# Residue replacements in a minibinder against a Maritimibacter DUF3859 protein

The target was a DUF3859 domain-containing protein from Maritimibacter, possibly a single domain of it. Its site spanned strands, loops and a helical segment, mixing aromatic and aliphatic side chains with acidic ones.

Target sequence: MFPIRALALSLVLAPAPVLAADHVTSPMILEDFGIFCPRESSGQREAPGTERGFIELIEGEVHPDFFGNIVPGTLDISFGIRFMLEPGQGERVVDVVTSHPPMGPTGATEERYDSIVNDFSASISLFTFDDPYEVVLGEWSFAVELDGVEVLRKTFVVVPPDDTLVSPALCRGPSLMM

Starting minibinder, 72 residues: DDDDLRPYRFNPLLDGGVQVARYSNPANLLKPDSEVILSRAEVKEVIARNGGDLEAVKRDLARRFRARRAAQ

Predicted structure:
């Protein structure tokens, strides 16, 4: 005698999006984070997981000019993280995952590219507002995945530029005409 | 030394003020140990007083943090 199998039609309620809290987990170190004044890039590298299809390369030691998580939504401002591995970990490859509100004609909410991280100097992951369509107000985050596991998340909020201390004028130092 | 800005973070706020936060544990940058909130008007004064020199502004903000914490 076979029991009658009742086909239960389960309503799969999509959970509301749950924003992961900011965290850092061994062996990752969040060395610094914040807002970076405009700077020139030294080149580009293909990054097919990004809206633009590439990322900018940065030469030299780069540090935030402001260490906050409130980002003025204006062209040429950059923001992001400095991160590295605990001593003894050597050099590893990670994925950097940038999340943001829907951006551009595709409505993309996530961008992903690989990065090299080591235990003797910080790696830097930045987003730069290069085009007006990239200036999307709201909650942004950077996450770092090591072996497919999220080991770092840092959240930022992009706001109208009139609401913050940081502006392109403050970054330029002594005032010069364009 | 008193000009060491490494333990300080200067966090812009939505109302145009600045949170000046101090971190005694560099391994935990997600949560400040102590903070002072400077108003938009105070921040504008600091910027004007230092001629828009970002490093001078940061030093001024850190001095105001220390003065306010010492008054508590």
């Amino acid at each position: 005698m076979f029991p009658i199998r009742a086909l239960a039609l389960s309503l799969v309620l999509a959970p509301a999006p749950v924003l992961a809290a900011d965290h850092v987990t061994s062996p990752m170190i969040l060395e610094d984070f914040g807002i970076f004044c405009p700077r020139e890039s030294s080149g580009q590298r293909e990054a097919p997981g990004t809206e633009r299809g590439f990322i900018e390369l940065i030469e030299g030691e780069v540090h935030p000019d402001f260490f906050g998580n409130i980002v003025p939504g204006t062209l040429d401002i950059s923001f992001g993280i400095r991160f590295m591995l605990e001593p003894g970990q050597g050099e590893r490859v990670v994925d950097v995952v940038t999340s943001h509100p829907p951006m551009g004609p595709t409505g993309a909410t996530e961008e992903r590219y690989d990065s090299i991280v080591n235990d003797f100097s910080a790696s830097i992951s930045l987003f730069t507002f290069d085009d007006p369509y990239e200036v999307v107000l709201g909650e942004w985050s950077f996450a770092v995945e090591l072996d497919g596991v999220e080991v770092l998340r840092k959240t930022f909020v992009v706001v109208p530029p009139d609401d913050t201390l940081v502006s392109p004028a403050l970054c330029r130092g002594p005032s010069l005409m364009m | 030394d008193d000009d060491d800005l490494r333990p300080y973070r200067f966090n812009p706020l939505l109302d145009g003020g600045v949170q000046v936060a101090r971190y005694s544990n560099p391994a935990n940058l997600l949560k400040p140990d102590s903070e002072v909130i400077l108003s938009r008007a105070e921040v504008k004064e600091v910027i004007a007083r230092n001629g828009g020199d970002l490093e001078a502004v940061k030093r001024d903000l850190a001095r105001r943090f220390r003065a306010r914490r010492a008054a508590q």

All structures were predicted, and every binding outcome was inferred from them without any measurement. Each variant was made from, and compared with, the best design so far, called the parent sequence. Replacements were always in the binder, and target residues are identified as such.

## Ala21 to Leu and Gly51 to Pro

Replacing Ala21 with Leu and Gly51 with Pro was expected to enhance affinity greatly. The starting design could not be placed reliably on the target, whereas Leu21, in the second strand, now packed against target Phe67. Pro51 made no stable contact but may have stiffened its loop. Their contributions were not separated, and both were carried forward.

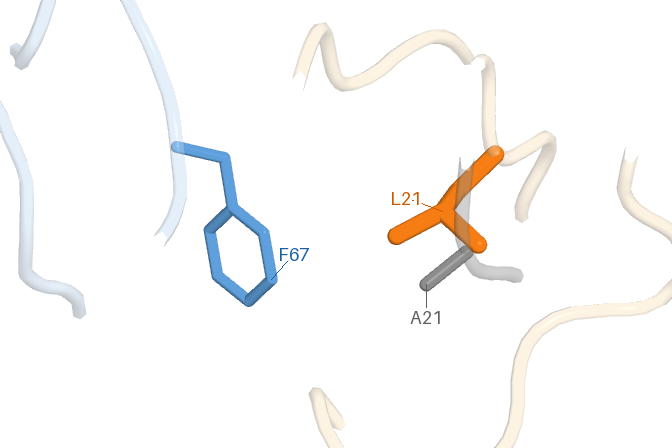
Ala21 to Leu beside target Phe67, with the old side chain gray, the new one orange and the target blue. Only one of the repeated predictions is pictured each time, with dashes for its possible hydrogen bonds; a bond that most other predictions lack is treated as absent in the text.

## Asp3 to Thr and Leu29 to Ile

The loop replacements Asp3 to Thr and Leu29 to Ile were expected to reduce affinity sharply. Position 3 had no lasting contact before or after, while Ile29 kept leucine's packing on target Phe33 and Phe67 and added target Leu30. These contacts did not explain the loss, and the variant was discarded.

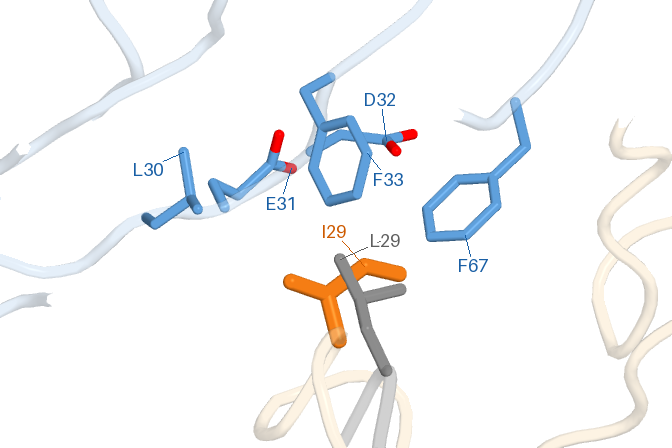
Leu29 to Ile among target Leu30, Glu31, Asp32, Phe33 and Phe67.

## Leu21 to Phe and Leu54 to Met

A large reduction in affinity was predicted for Leu21 to Phe with Leu54 to Met. In the parent sequence, Leu21 met target Phe67, and Leu54, in the second helix, met target Phe66 and Leu170. The variant had no reliable binding mode, suggesting that shape mattered alongside hydrophobicity at one or both positions.

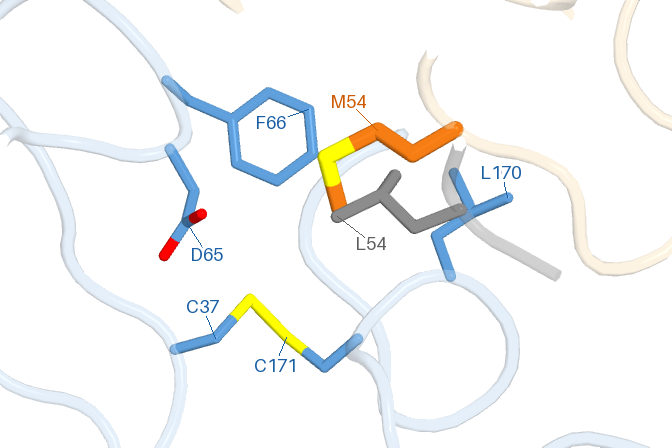
Leu54 to Met near target Cys37, Phe66 and Leu170.

## Asn11 to Ala

Asn11 to Ala, in the first strand, was expected to enhance affinity and was retained. Both side chains rested on target Phe67, while neighbouring binder Pro12 gained target Ile35 and lost target Val166. A methyl group plausibly suited the aromatic surface better than an amide, which is costly to remove from water.

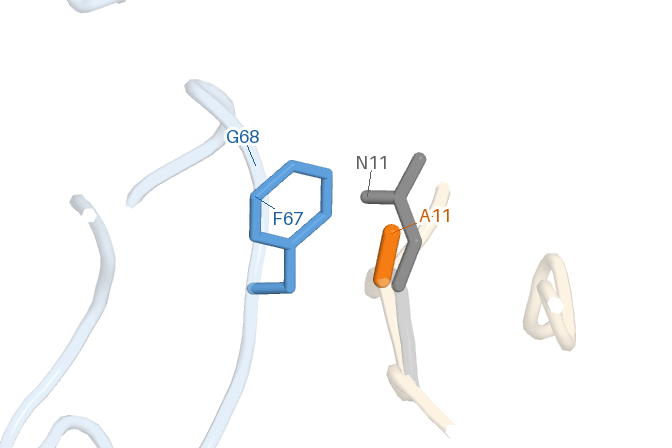
Asn11 to Ala beside target Phe67 and Gly68.

## Val43 to Leu and Leu54 to Phe

Together, Val43 to Leu and Leu54 to Phe were expected to reduce affinity substantially. Position 43, in the first helix, still met target Leu165, and Phe54 added target Cys37 and Asp65 to leucine's contacts. Despite further gains elsewhere, binder Val18 lost target Leu165, binder Leu29 lost target Phe33, and the salt bridge from binder Arg40 to target Asp162 broke. The extra bulk may have unsettled the wider interface.

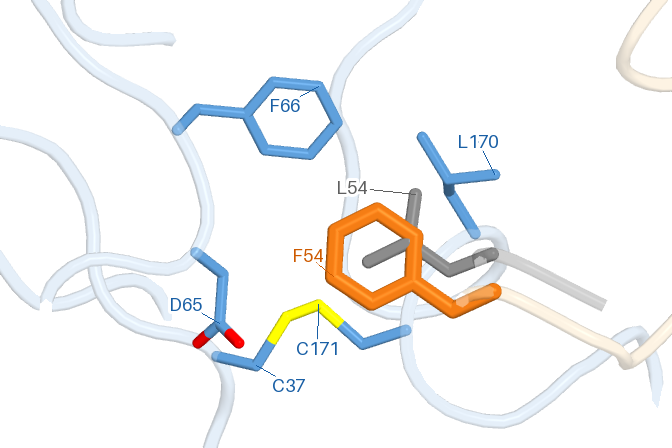
Leu54 to Phe near target Cys37, Asp65, Phe66 and Leu170.

## Gly16 to His and Asp53 to Met

Expected affinity fell steeply with Gly16 to His and Asp53 to Met. Gly16, in the second strand, had grazed target Asp162 and Thr164, and loop residue Asp53 had brushed target Leu170 and Pro174. No dependable complex was modelled afterwards. Histidine may have lacked room, or the loop may have needed its aspartate.

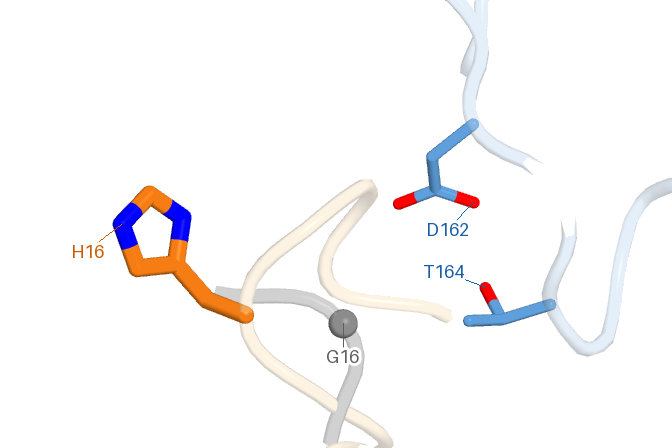
Gly16 to His, overlaid on the parent pose, near target Asp162 and Thr164.

## Leu14 to Pro

Leu14 to Pro was expected to leave affinity about unchanged and was not adopted. This loop position kept target Ile70 but lost target Val159, and binder Leu61 left target Leu165. New contacts may have compensated: binder Pro12 reached target Val166, and the backbone of binder Gly16 hydrogen-bonded to target Asp162.

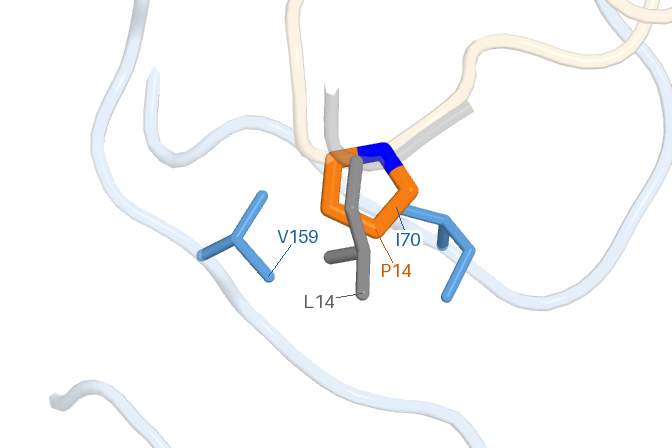
Leu14 to Pro beside target Ile70 and Val159.

## Pro12 to Leu and Tyr23 to Arg

Combining Pro12 to Leu with Tyr23 to Arg was expected to reduce affinity. Pro12, in the first strand, had packed against target Ile35 and Phe66; leucine exchanged the former for target Pro72, Thr164 and Val166. Arg23 lacked tyrosine's light touch on target Phe67. The binder shifted, and its Val18 and Leu29 lost contacts, so leucine's longer reach may have come at the expense of overall fit.

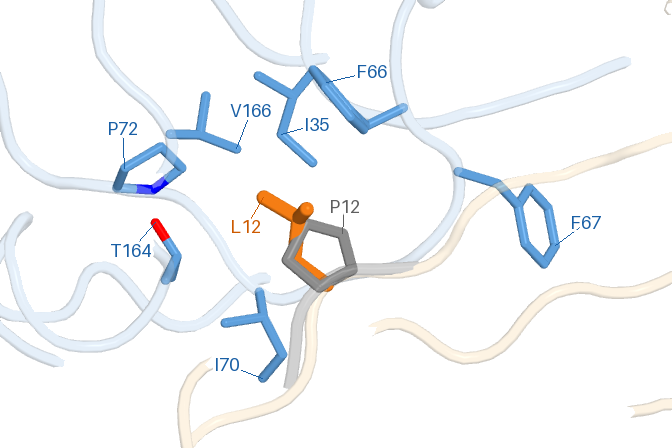
Pro12 to Leu among target Ile35, Phe66, Pro72, Thr164 and Val166.

## Asn50 to Leu and Asp53 to Trp

For Asn50 to Leu with Asp53 to Trp, the prediction was greatly reduced affinity. Both original loop residues had only skimmed target Leu170, with Asp53 also near target Pro174. The variant could not be positioned with confidence, so this rim may have been poorly suited to large hydrophobic groups.

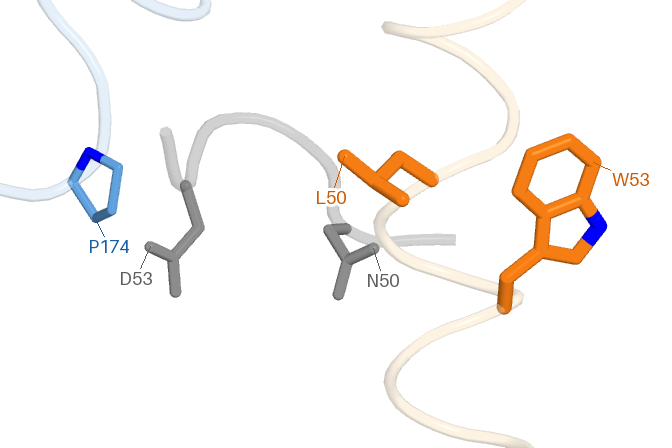
Asn50 to Leu and Asp53 to Trp, overlaid on the parent pose, with target Pro174.

## Phe10 to Met and Gly52 to Lys

Phe10 to Met and Gly52 to Lys were jointly expected to reduce affinity. Position 10 kept its backbone hydrogen bond to the backbone of target Phe67, and position 52 kept marginal contacts with target Ala169, Leu170, Gly173 and Pro174. The contacts therefore gave no explanation, although losing an aromatic ring or a loop glycine could have affected the binder's fold.

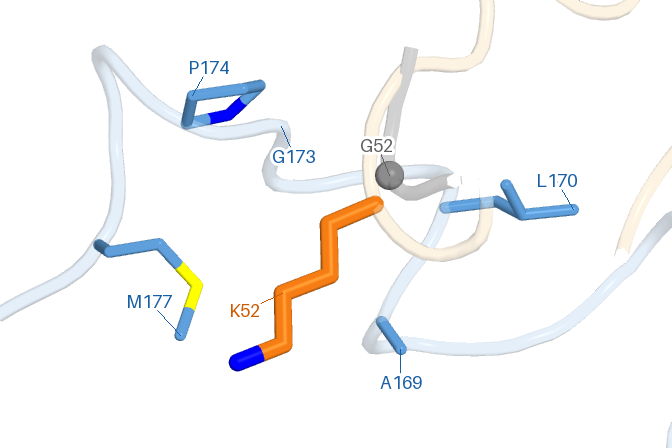
Gly52 to Lys near target Ala169, Leu170, Gly173 and Pro174.

## Leu14 to Lys and Ile47 to Leu

Little change in affinity was expected from Leu14 to Lys with Ile47 to Leu, and the parent sequence stood. Lys14 still packed on target Ile70 and Val159, presumably through its aliphatic stem. Leu47, in the first helix, kept target Leu170 but lost target Thr164. Added packing by binder Pro12 may have offset this and other losses, including the salt bridge of binder Arg40.

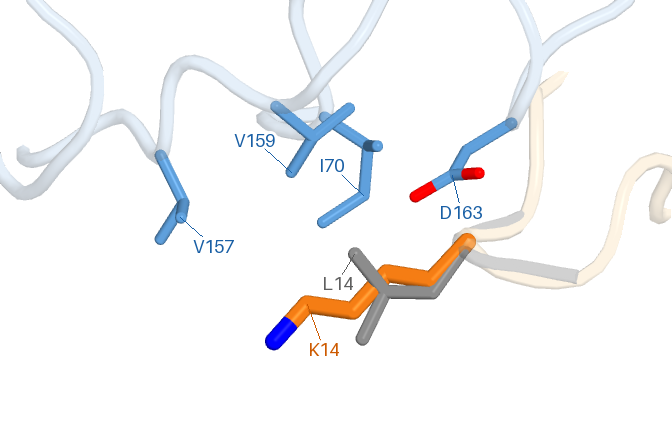
Leu14 to Lys near target Ile70, Val157, Val159 and Asp163.

## Phe10 to Gly and Lys58 to Tyr

Pairing Phe10 to Gly with Lys58 to Tyr was expected to reduce affinity severely. The parent's hydrogen bonds at these positions had engaged the backbones of target Phe67 and Asp65, respectively, but the variant had no trustworthy placement. Glycine may have loosened the first strand, and tyrosine may have failed to reproduce lysine's bonding geometry.

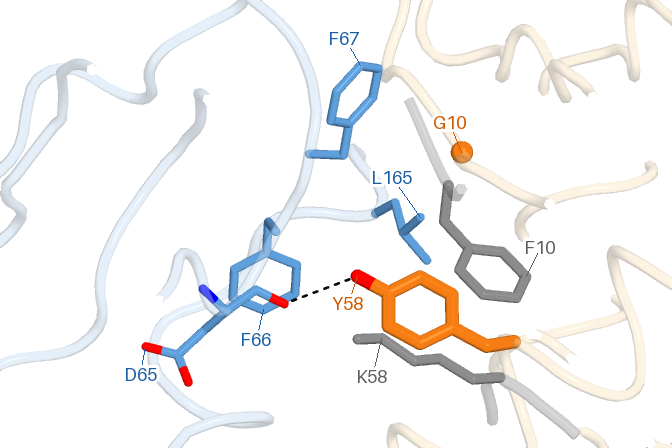
Phe10 to Gly and Lys58 to Tyr with target Asp65, Phe66, Phe67 and Leu165.

## Leu29 to Ile and Leu30 to Tyr

Enhanced affinity was predicted for binder Leu29 to Ile with Leu30 to Tyr, and both entered the parent sequence. Ile29 added target Leu30 and Glu31 to existing contacts with target Asp32, Phe33 and Phe67. Binder position 30, previously without a steady partner, now grazed target Val24 and Leu30, although binder Pro12 lost target Ile35. Broader loop coverage may have helped, but Ile29 had also appeared in an unfavorable pair and could not be credited alone.

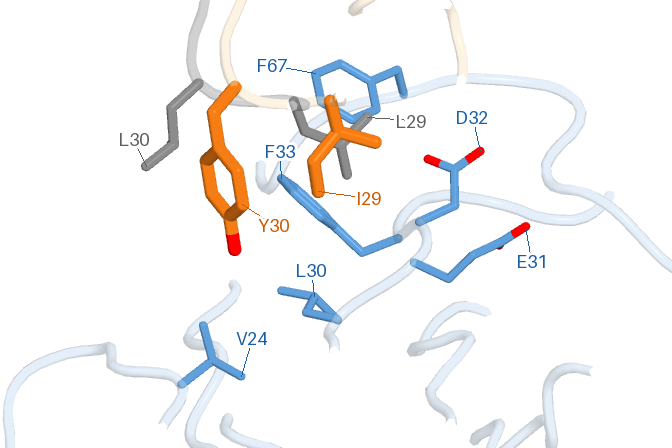
Leu29 to Ile and Leu30 to Tyr with target Val24, Leu30, Glu31, Asp32, Phe33 and Phe67.

## Asp2 to Glu and Arg49 to Ala

With Asp2 to Glu and Arg49 to Ala, expected affinity stayed about level, and neither was kept. Neither the amino-terminal position nor the first-helix position engaged the target steadily, before or after. Binder Ile29 lost target Leu30 without evident cost.

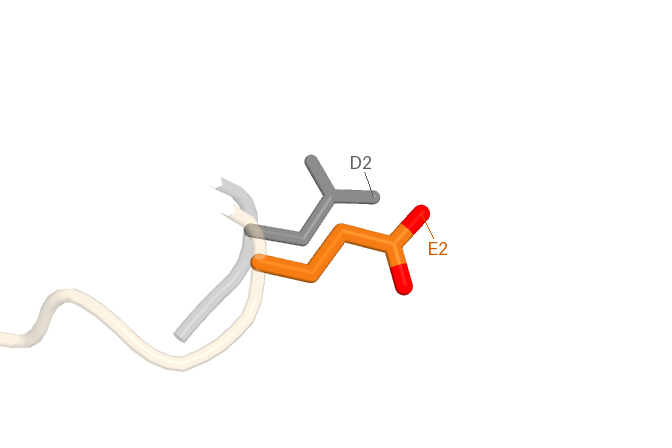
Asp2 to Glu, with no target residue close enough to draw.

## Tyr23 to Ala

On its own, Tyr23 to Ala was expected to reduce affinity. The faint contact with target Phe67 disappeared, and binder Ile29 lost target Leu30, Glu31 and Phe33. The tyrosine ring may thus have braced the loop that presented Ile29, consistent with the contacts lost at position 29 in the earlier Arg23 variant.

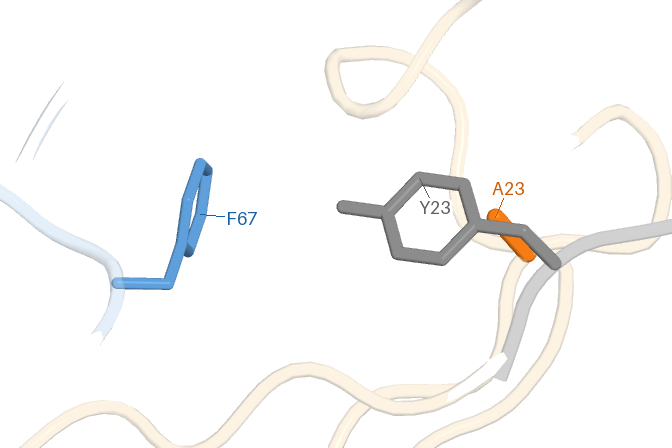
Tyr23 to Ala beside target Phe67.

## Val18 to Glu

Val18 to Glu, in the second strand, was expected to reduce affinity greatly. Valine had packed against target Leu165, and with glutamate no convincing complex emerged. Placing a carboxylate against this nonpolar side chain was probably costly.

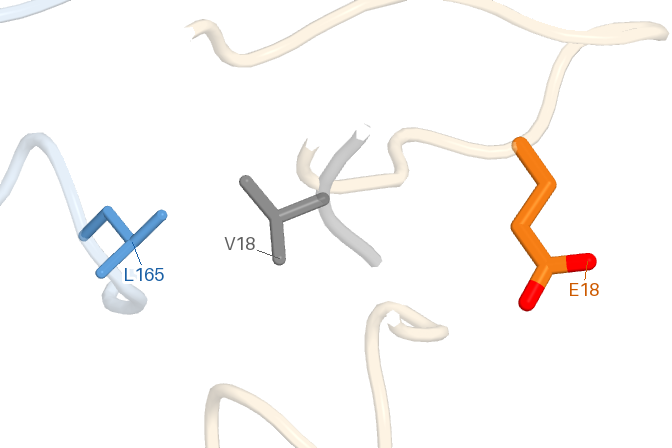
Val18 to Glu, overlaid on the parent pose, beside target Leu165.

## Leu54 to Pro

Predicted affinity was reduced by Leu54 to Pro. Proline kept target Leu170 but traded target Phe66 for target Gly173. The binder shifted, losing its Val18 packing on target Leu165 and its Arg40 salt bridge. Proline may have altered the helix, and together with the methionine and phenylalanine variants, the result suggested that leucine's shape suited this position.

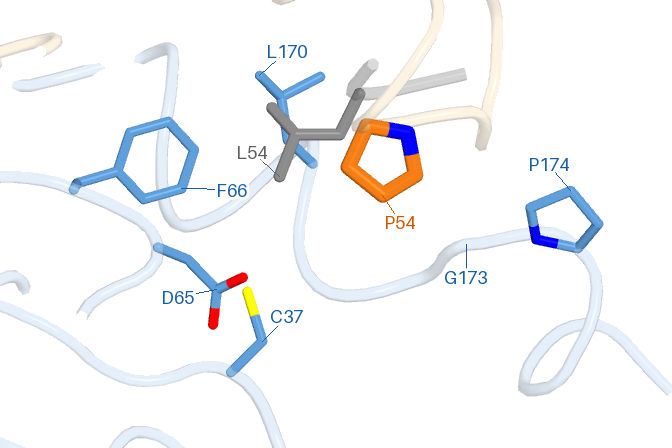
Leu54 to Pro near target Phe66, Leu170 and Gly173.

## The final design and the target's preferences

The best design carried Asn11 to Ala, Ala21 to Leu, Leu29 to Ile, Leu30 to Tyr and Gly51 to Pro. Its interface was modelled confidently, and its expected affinity was far above that of the starting design.

Final sequence: DDDDLRPYRFAPLLDGGVQVLRYSNPANIYKPDSEVILSRAEVKEVIARNPGDLEAVKRDLARRFRARRAAQ

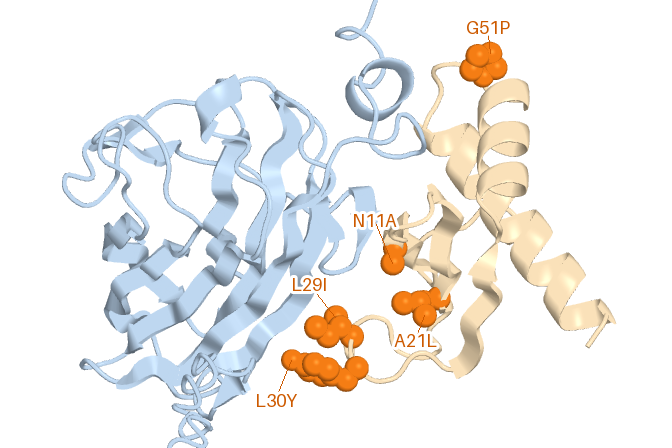
The final complex, with the target pale blue, the binder pale orange and side chains differing from the start as orange spheres.

The predictions favored a binder that surrounded target Phe67 with a small Ala11, aliphatic Leu21 and Ile29, and Arg9, which also formed a salt bridge with target Asp32. Binder Phe10 paired with the target backbone there, while aromatic Tyr23 appeared to support the nearby binder loop.

Elsewhere they favored moderately sized nonpolar binder residues: Pro12 and Leu54 on target Phe66; Val18, Val43 and Ile47 on target Leu165; and Ile47, Leu54 and Val57 on target Leu170. Basic side chains supplied polar links, from binder Arg40 to target Asp162 and from binder Lys58 to the backbone of target Asp65. Binder position 14, facing target Ile70 and Val159, tolerated varied side chains.

The predictions disfavored a negative charge at binder position 18, alanine at 23 and proline at 54. From paired replacements only, they also argued against extra bulk in the packed core, large side chains at 16 or at loop positions 50, 52 and 53, and loss of Phe10 or Lys58. Overall, they favored preserving the packing around target Phe67 and Leu165 over adding contacts that displaced it.